# Side-chain replacements in a minibinder directed at a CoA pyrophosphatase

The starting design was a 66-residue minibinder that laid its first and third helices against a largely β-stranded surface of its target, a CoA pyrophosphatase from a Candidatus Heimdallarchaeota archaeon. All structures were generated by modelling, and their binding outcomes were computed rather than measured.

Target sequence: MINLEFIKTKISSHKPTYLPDDGCTRGAVVIPIFKKGNHIYVLFTKRTEDLPTHKGQISFPGGRKDENDDSLLATALRETNEEIGLSSSSLEVWGELDQIRTHTSNFLLSVFLCFIPHSFKLTINEKEVEEILEVPLEELLDDKKWVQKEFKDENIIHNVWFFDFQSKIIWGATAEIVKQFLSLLHEEPY

Starting binder sequence: NEEEEEEKERLRRILLHLKKLILREKGVEDAEEQYEKTKKEVDGMNLEEMYEELEDLIKEWFDLAR

A model of the two together, with the target as the first chain:
């Protein structure tokens, strides 16, 4: 049984893999998790159709590093607050996952998993976020709900993952981040 | 067989989602017409054809987005 204490132990003890900074745009995201009833949820945002990039796509809260950010964690927390109104004081940072290089937007992303310990009320920035998705972790753990396809690009074979939640599709970098998170939960304790 | 129909329905949703993203990125004036045409084409596909289409749409998206 995967519970919050197990997740916290796995994430907090994980040593992130960092990728070379090859002139990519630096960004960061938060994987927000919380408990509602007997279930653990992962929070996603659906971006508005009015954005110049990534229109209507489902992603984690986060964004591009700002000149004034002191760290990529600061970037992730600032963007999360701006997009959905979750202040850093409302979050427990449990750890950092491996960096992800996006294939289409040329981002190098730092990924932080954060727990929301108390009931919360979101303040949505409707200019950036159309919808919040709260996906049960048990749904993400169901292999039958995933579709994978290999895609060769410039002699590199990519695994492209898709997850369908109530006819809303999580794919690309966001799905890749989810798959990484889930892989840490499948590791056997030593 | 029931699991196969669930897989087809999941693939259908993924294919149509990708097509919508592609049409939006291209900015075509007849996007709705092209989307409905694709919807009918996908409804006639078997699993093998759907996975082939998935690869084609992923390639098209990567070419457009980079």
């Amino acid at each position: 049984m995967i519970n919050l204490e197990f997740i916290k132990t796995k994430i907090s003890s994980h040593k992130p893999t960092y990728l070379p900074d090859d002139g990519c745009t630096r960004g960061a995201v938060v994987i927000p998790i919380f408990k509602k009833g007997n279930h653990i949820y992962v929070l996603f945002t659906k971006r508005t159709e009015d954005l110049p990039t990534h229109k209507g796509q489902i992603s984690f809260p986060g964004g591009r590093k700002d000149e004034n950010d002191d760290s990529l964690l600061a970037t992730a927390l600032r963007e999360t607050n701006e997009e959905i109104g979750l202040s850093s004081s409302s979050l427990e940072v449990w750890g950092e996952l491996d960096q992800i290089r996006t294939h289409t937007s040329n981002f190098l992303l730092s990924v932080f998993l954060c727990f929301i310990p108390h009931s919360f009320k979101l303040t949505i920035n409707e200019k950036e976020v159309e919808e919040i998705l709260e996906v049960p972790l048990e749904e993400l753990l169901d292999d039958k709900k995933w579709v994978q396809k290999e895609f060769k690009d410039e002699n590199i074979i990519h695994n492209v993952w898709f997850f369908d939640f109530q006819s809303k599709i999580i794919w690309g970098a966001t799905a890749e981040i989810v798959k990484q998170f889930l892989s840490l939960l499948h590791e056997e304790p030593y | 067989n029931e699991e196969e129909e669930e897989e087809k329905e999941r693939l259908r949703r993924i294919l149509l989602h990708l097509k919508k993203l592609i049409l939006r990125e291209k900015g075509v004036e007849d996007a709705e017409e092209q989307y409905e045409k694709t919807k009918k084409e996908v409804d006639g596909m078997n699993l093998e054809e759907m996975y082939e289409e998935l690869e084609d749409l992923i390639k098209e998206w990567f070419d457009l987005a980079r």

The binder's Ile14, Leu18, Leu54 and Ile58 gathered around the target's Phe162, within a nonpolar patch that included Val147, Phe151, Val160, Ile169 and Trp171. Salt bridges flanked this patch, among them one from binder Glu55 to target Lys149. Each step made replacements in the baseline, the best binder up to that point.

## p.Phe62Arg

The predicted grip of the p.Phe62Arg variant on the target tightened. Phe62, in the third helix, had rested on the target's His103, Thr104 and Phe151; arginine retained only Phe151. The binder's Arg66 also lost its salt bridges to target Asp153 and Glu154. These losses did not explain the gain, but the variant became the baseline.

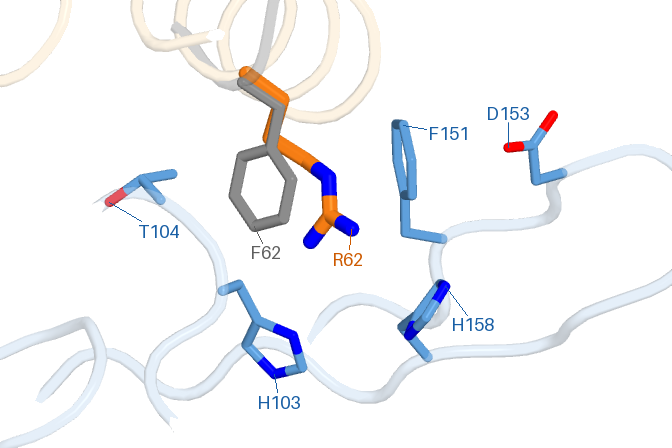
The p.Phe62Arg replacement near target His103, Thr104 and Phe151, with the old side chain in gray, the new one in orange and target residues in blue. These views use one predicted model apiece and draw its polar contacts as dashes; only those that persist from model to model count as bonds in the text.

## p.Arg10Trp and p.Ile58Trp

Applied together, p.Arg10Trp and p.Ile58Trp were predicted to be highly detrimental to binding. Arg10, in the first helix, had hydrogen-bonded to the backbone of target Lys144, while Ile58, in the third, had nestled among target Lys149, Phe151, Val160 and Phe162. The variant could not be placed reliably and was discarded. Either bulky indole might have obstructed the fit.

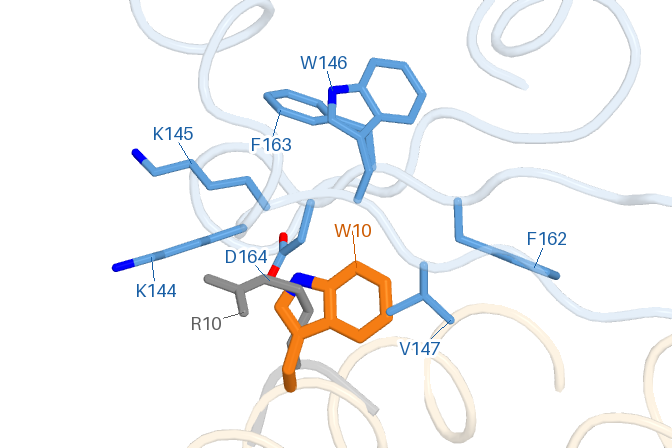
The p.Arg10Trp replacement near target Lys144, Lys145, Val147 and Asp164.

## p.Ile58Leu and p.Trp61Tyr

The computed effect of p.Ile58Leu with p.Trp61Tyr on binding was essentially null. Leucine preserved the contacts of isoleucine and also reached target Trp171. Tyr61 leaned on Trp171, as the tryptophan had, and added a hydrogen bond to target Gln57. Conserving aliphatic and aromatic character apparently sufficed to maintain the interface, and the baseline was unchanged.

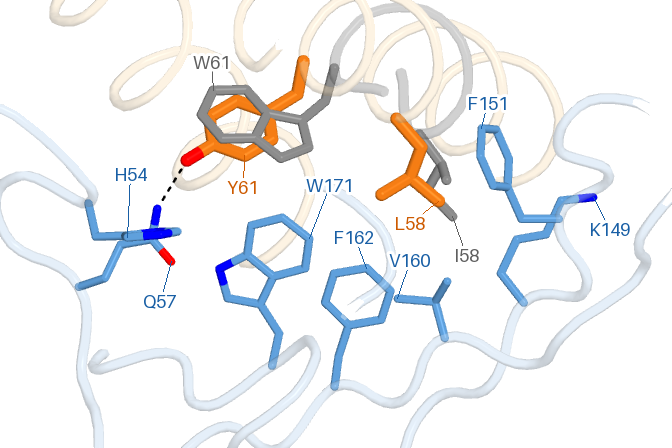
The p.Ile58Leu and p.Trp61Tyr replacements near target Gln57, Phe151, Phe162 and Trp171.

## p.Arg10Glu and p.Leu54Met

With p.Arg10Glu and p.Leu54Met, the binder was expected to bind far less tightly. No dependable bound arrangement emerged, and neither replacement was kept. Glutamate could not donate arginine's side-chain hydrogen bond and would bring negative charge near target Asp164. Methionine might also have disturbed the third helix where Leu54 had met target Lys149 and Phe162.

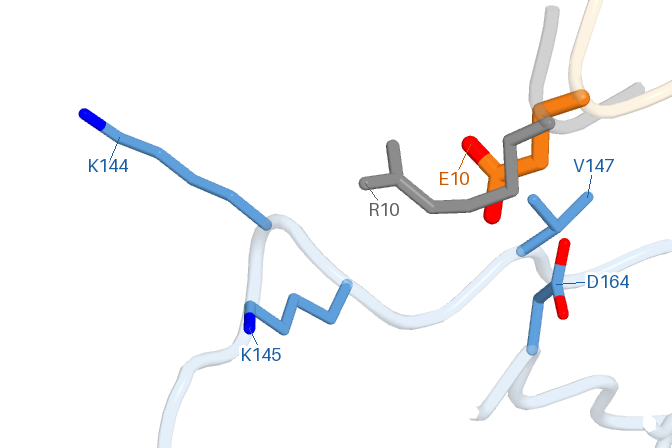
The p.Arg10Glu replacement near target Lys144, Lys145 and Asp164.

## p.Leu54Gln and p.Glu55His

The modelled interface after p.Leu54Gln and p.Glu55His was plausibly much less stable. The binder's position was uncertain, and the pair was dropped. Glutamine would put a polar amide where leucine had covered target Phe162, and histidine would remove the charge paired with target Lys149. Either change could have been responsible.

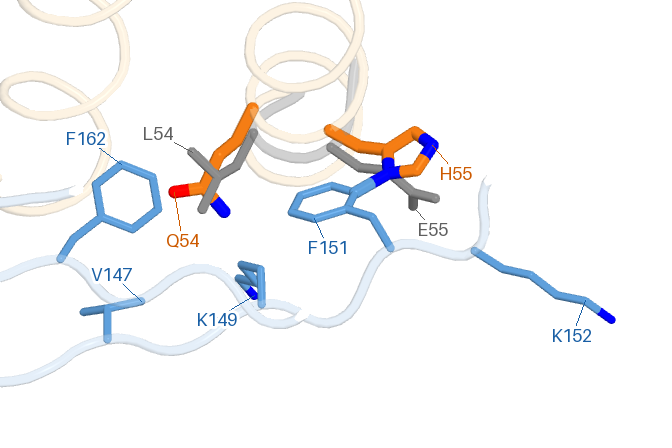
The p.Leu54Gln and p.Glu55His replacements near target Lys149, Phe151 and Phe162.

## p.Arg13Asn and p.Arg62Tyr

Once p.Arg13Asn and p.Arg62Tyr were made, binding was predicted to be better. In the first helix, Asn13 formed a hydrogen bond to target Asp164 in place of arginine's salt bridge. Tyr62 kept target Phe151 and recovered His103 and Thr104, while binder Arg66 again paired with target Asp153. A ring with a hydroxyl may have suited that partly polar edge, although neither replacement could be credited alone. Both entered the baseline.

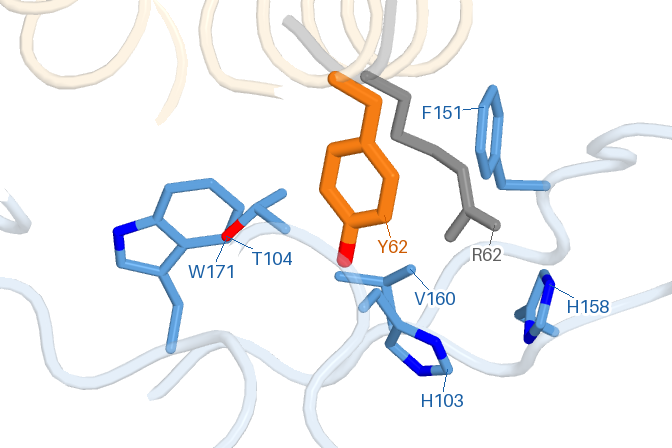
The p.Arg62Tyr replacement near target His103, Thr104, Phe151 and His158.

## p.Asp63Arg and p.Ala65Met

The variant carrying p.Asp63Arg and p.Ala65Met had a tighter predicted grip. Near the end of the third helix, position 63 made no persistent target contact before or after, and Met65 lay against target Thr104 as alanine had. Elsewhere, binder Leu21 reached target Gln57, binder Lys59 reached target Asp153, and Tyr62 shifted from target Phe151 to His158. The longer methionine or the reversed charge may have adjusted how the binder sat. Both were carried forward.

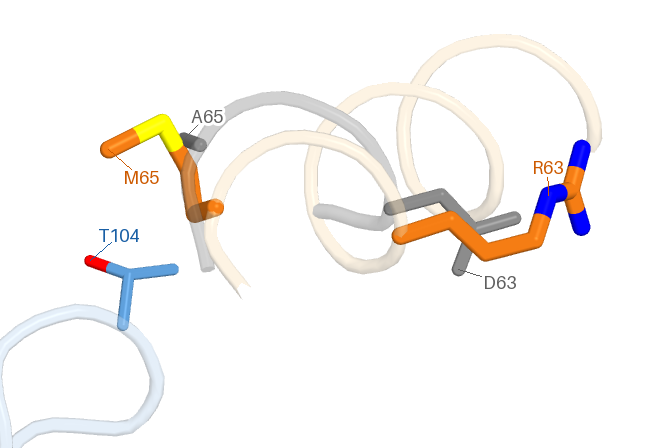
The p.Asp63Arg and p.Ala65Met replacements, drawn with target Thr104.

## p.Asn13Arg and p.Arg24Lys

Applied to this binder, p.Asn13Arg and p.Arg24Lys were predicted to be roughly neutral for binding. Arg13 restored the salt bridge to target Asp164, and Lys24, in the first helix, preserved the one to target Glu49. Asp164 thus seemed to accept a neutral or a charged partner, hinting that tyrosine had driven the earlier gain with p.Arg13Asn and p.Arg62Tyr. The baseline stood.

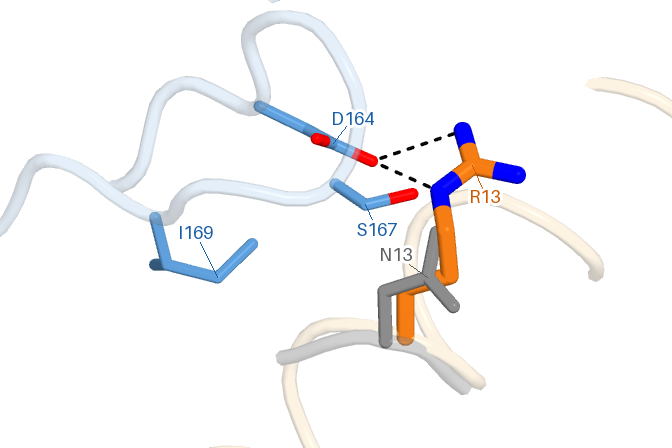
The p.Asn13Arg replacement near target Asp164, Ser167 and Ile169.

## p.Ile14Val and p.Glu55Arg

The computed effect of p.Ile14Val with p.Glu55Arg on binding was unfavorable. The shorter valine, in the first helix, kept target Val147 and Phe162 but no longer reached Ile169. Arg55 remained beside target Lys149, exchanging a salt bridge for like charges, and lost target Phe151. Thinner packing and repulsion were both possible causes, and the pair was rejected.

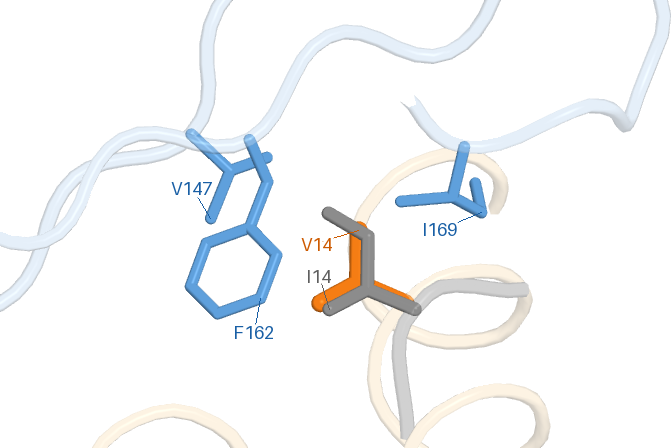
The p.Ile14Val replacement near target Val147, Phe162 and Ile169.

## p.Tyr51Phe and p.Ile58Phe

With p.Tyr51Phe and p.Ile58Phe, the binder was expected to bind much less tightly. Phe51, in the third helix, kept tyrosine's contact with target Val147. Phe58, however, lost target Lys149 and Phe162 while gaining Trp171, and binder Glu55 lost its salt bridge. This suggested that a ring fitted position 58 poorly, though the missing hydroxyl at 51 could have contributed. Neither replacement was retained.

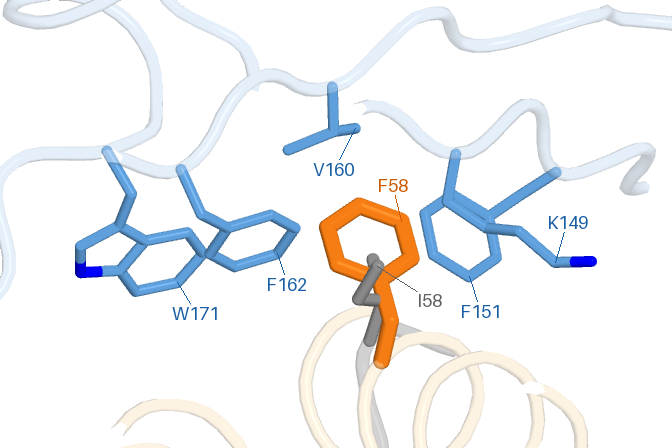
The p.Ile58Phe replacement near target Lys149, Phe151, Val160, Phe162 and Trp171.

## p.Leu18Phe

The modelled interface after p.Leu18Phe was plausibly less stable. This first-helix position still touched target Phe162 and Trp171, but binder Leu21 parted from target Gln57 and binder Leu54 from target Lys149. The larger, rigid ring probably displaced its neighbours, and leucine stayed in the baseline.

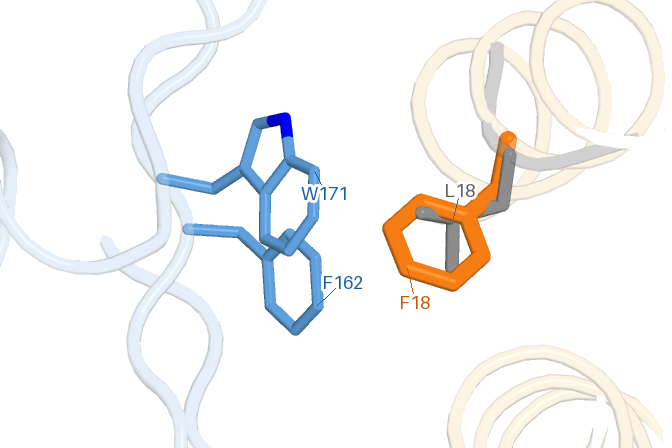
The p.Leu18Phe replacement near target Phe162 and Trp171.

## p.Glu55Asp and p.Ile58Ala

When p.Glu55Asp and p.Ile58Ala were made, predicted binding was far poorer. Aspartate still touched target Lys149 but, despite its charge, formed no salt bridge. Alanine kept only target Phe151, losing Lys149, Val160 and Phe162. Both side chains appeared too short for their roles, and the variant was set aside.

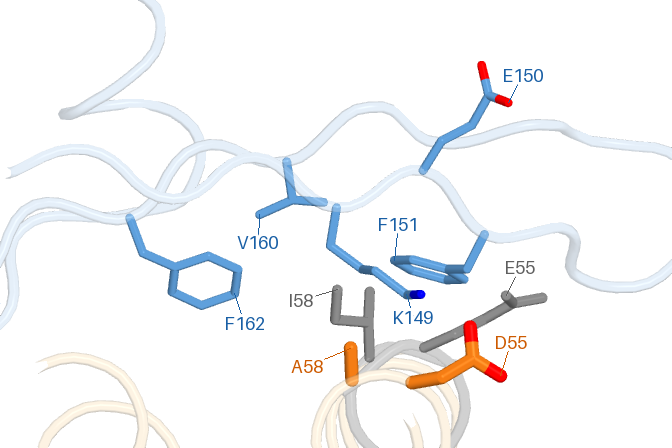
The p.Glu55Asp and p.Ile58Ala replacements near target Lys149, Phe151, Val160 and Phe162.

## p.Ile58Lys

The predicted grip of the p.Ile58Lys variant loosened drastically. No trustworthy complex was obtained, and isoleucine was kept. Made alone, this replacement showed the sensitivity of position 58 directly. Lysine would presumably bury a charge among the target's Phe151, Val160 and Phe162, next to the like-charged Lys149.

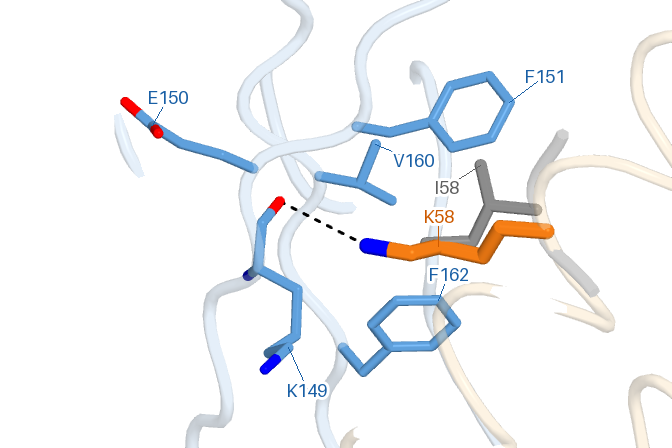
The p.Ile58Lys replacement near target Lys149, Phe151, Val160 and Phe162.

## p.Leu18Asn and p.Arg66Asn

Together, p.Leu18Asn and p.Arg66Asn were predicted to be severely detrimental to binding. The variant found no convincing position on the target and was discarded. The terminal Arg66 had no stable target contact in this baseline, whereas Leu18 had covered target Phe162 and Trp171. Placing a small polar amide against those rings was therefore the likelier cause.

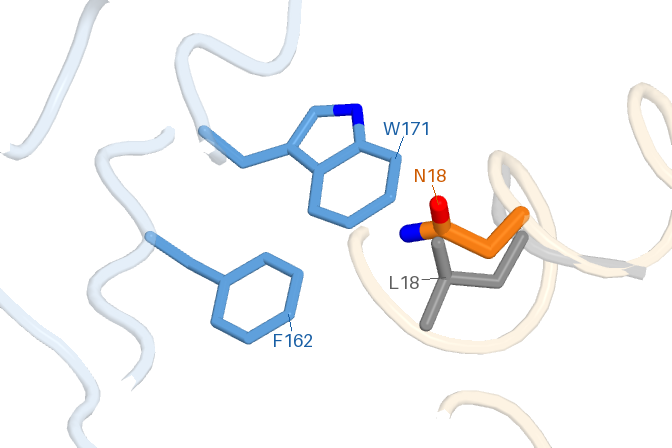
The p.Leu18Asn replacement near target Phe162 and Trp171, with the variant superimposed on the baseline's pose.

## p.Arg24Ala and p.Arg66Ala

The computed effect of p.Arg24Ala with p.Arg66Ala on binding was close to null. Ala24 gave up the salt bridge to target Glu49, and position 66 remained without a lasting partner. Both arginines appeared dispensable, perhaps because peripheral charges were already well solvated. The baseline was unchanged.

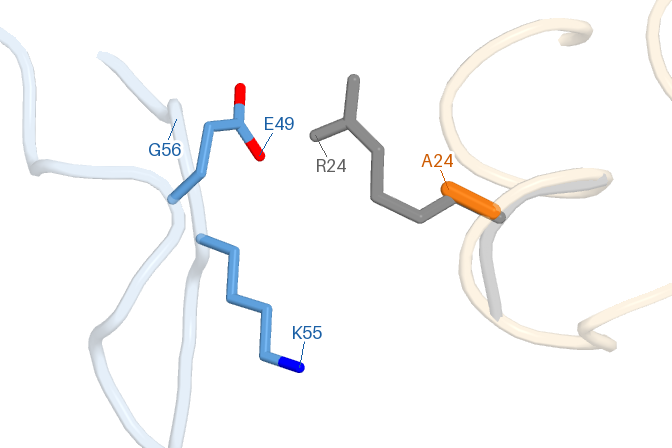
The p.Arg24Ala replacement near target Glu49, Lys55 and Gly56.

## The final design and the target's preferences

The best design arose in the seventh step and differed from the start by p.Arg13Asn, p.Phe62Tyr, p.Asp63Arg and p.Ala65Met. Its predicted binding was far better than that of the starting design, and its interface was modelled with confidence.

Final binder sequence: NEEEEEEKERLRNILLHLKKLILREKGVEDAEEQYEKTKKEVDGMNLEEMYEELEDLIKEWYRLMR

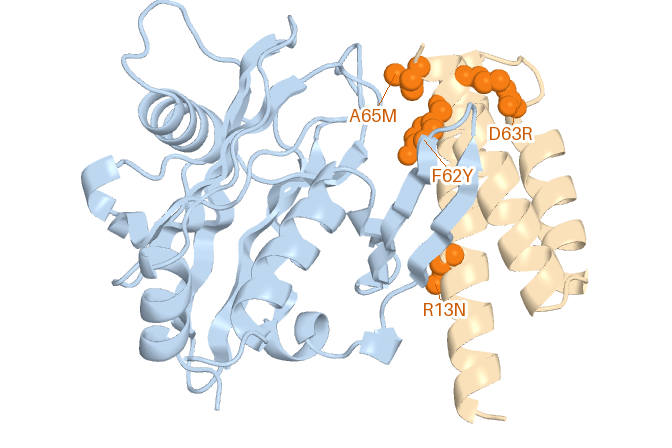
The final complex, with the target in pale blue, the binder in pale orange and side chains differing from the start as orange spheres.

The predictions favored a core of medium-sized aliphatic side chains around target Phe162: isoleucine at binder position 14, leucine at 18 and 54, and isoleucine or leucine at 58. They also favored Glu55, long enough to pair with target Lys149, and Arg10 beside the backbone of target Lys144, although these residues, like Ile14 and Leu54, were only replaced alongside others.

The rim allowed more latitude. The predictions accommodated tryptophan or tyrosine at binder position 61 against target Trp171, asparagine or arginine at 13, and alanine at 24 and 66. The gains came with changes near the binder's C terminus, ending in Tyr62, Arg63 and Met65, with the tyrosine and methionine resting on target Thr104. The changes to avoid, on these predictions, were aromatic bulk, truncation, or polar and charged groups in the core, particularly at 18 and 58, and loss of the salt bridge to target Lys149.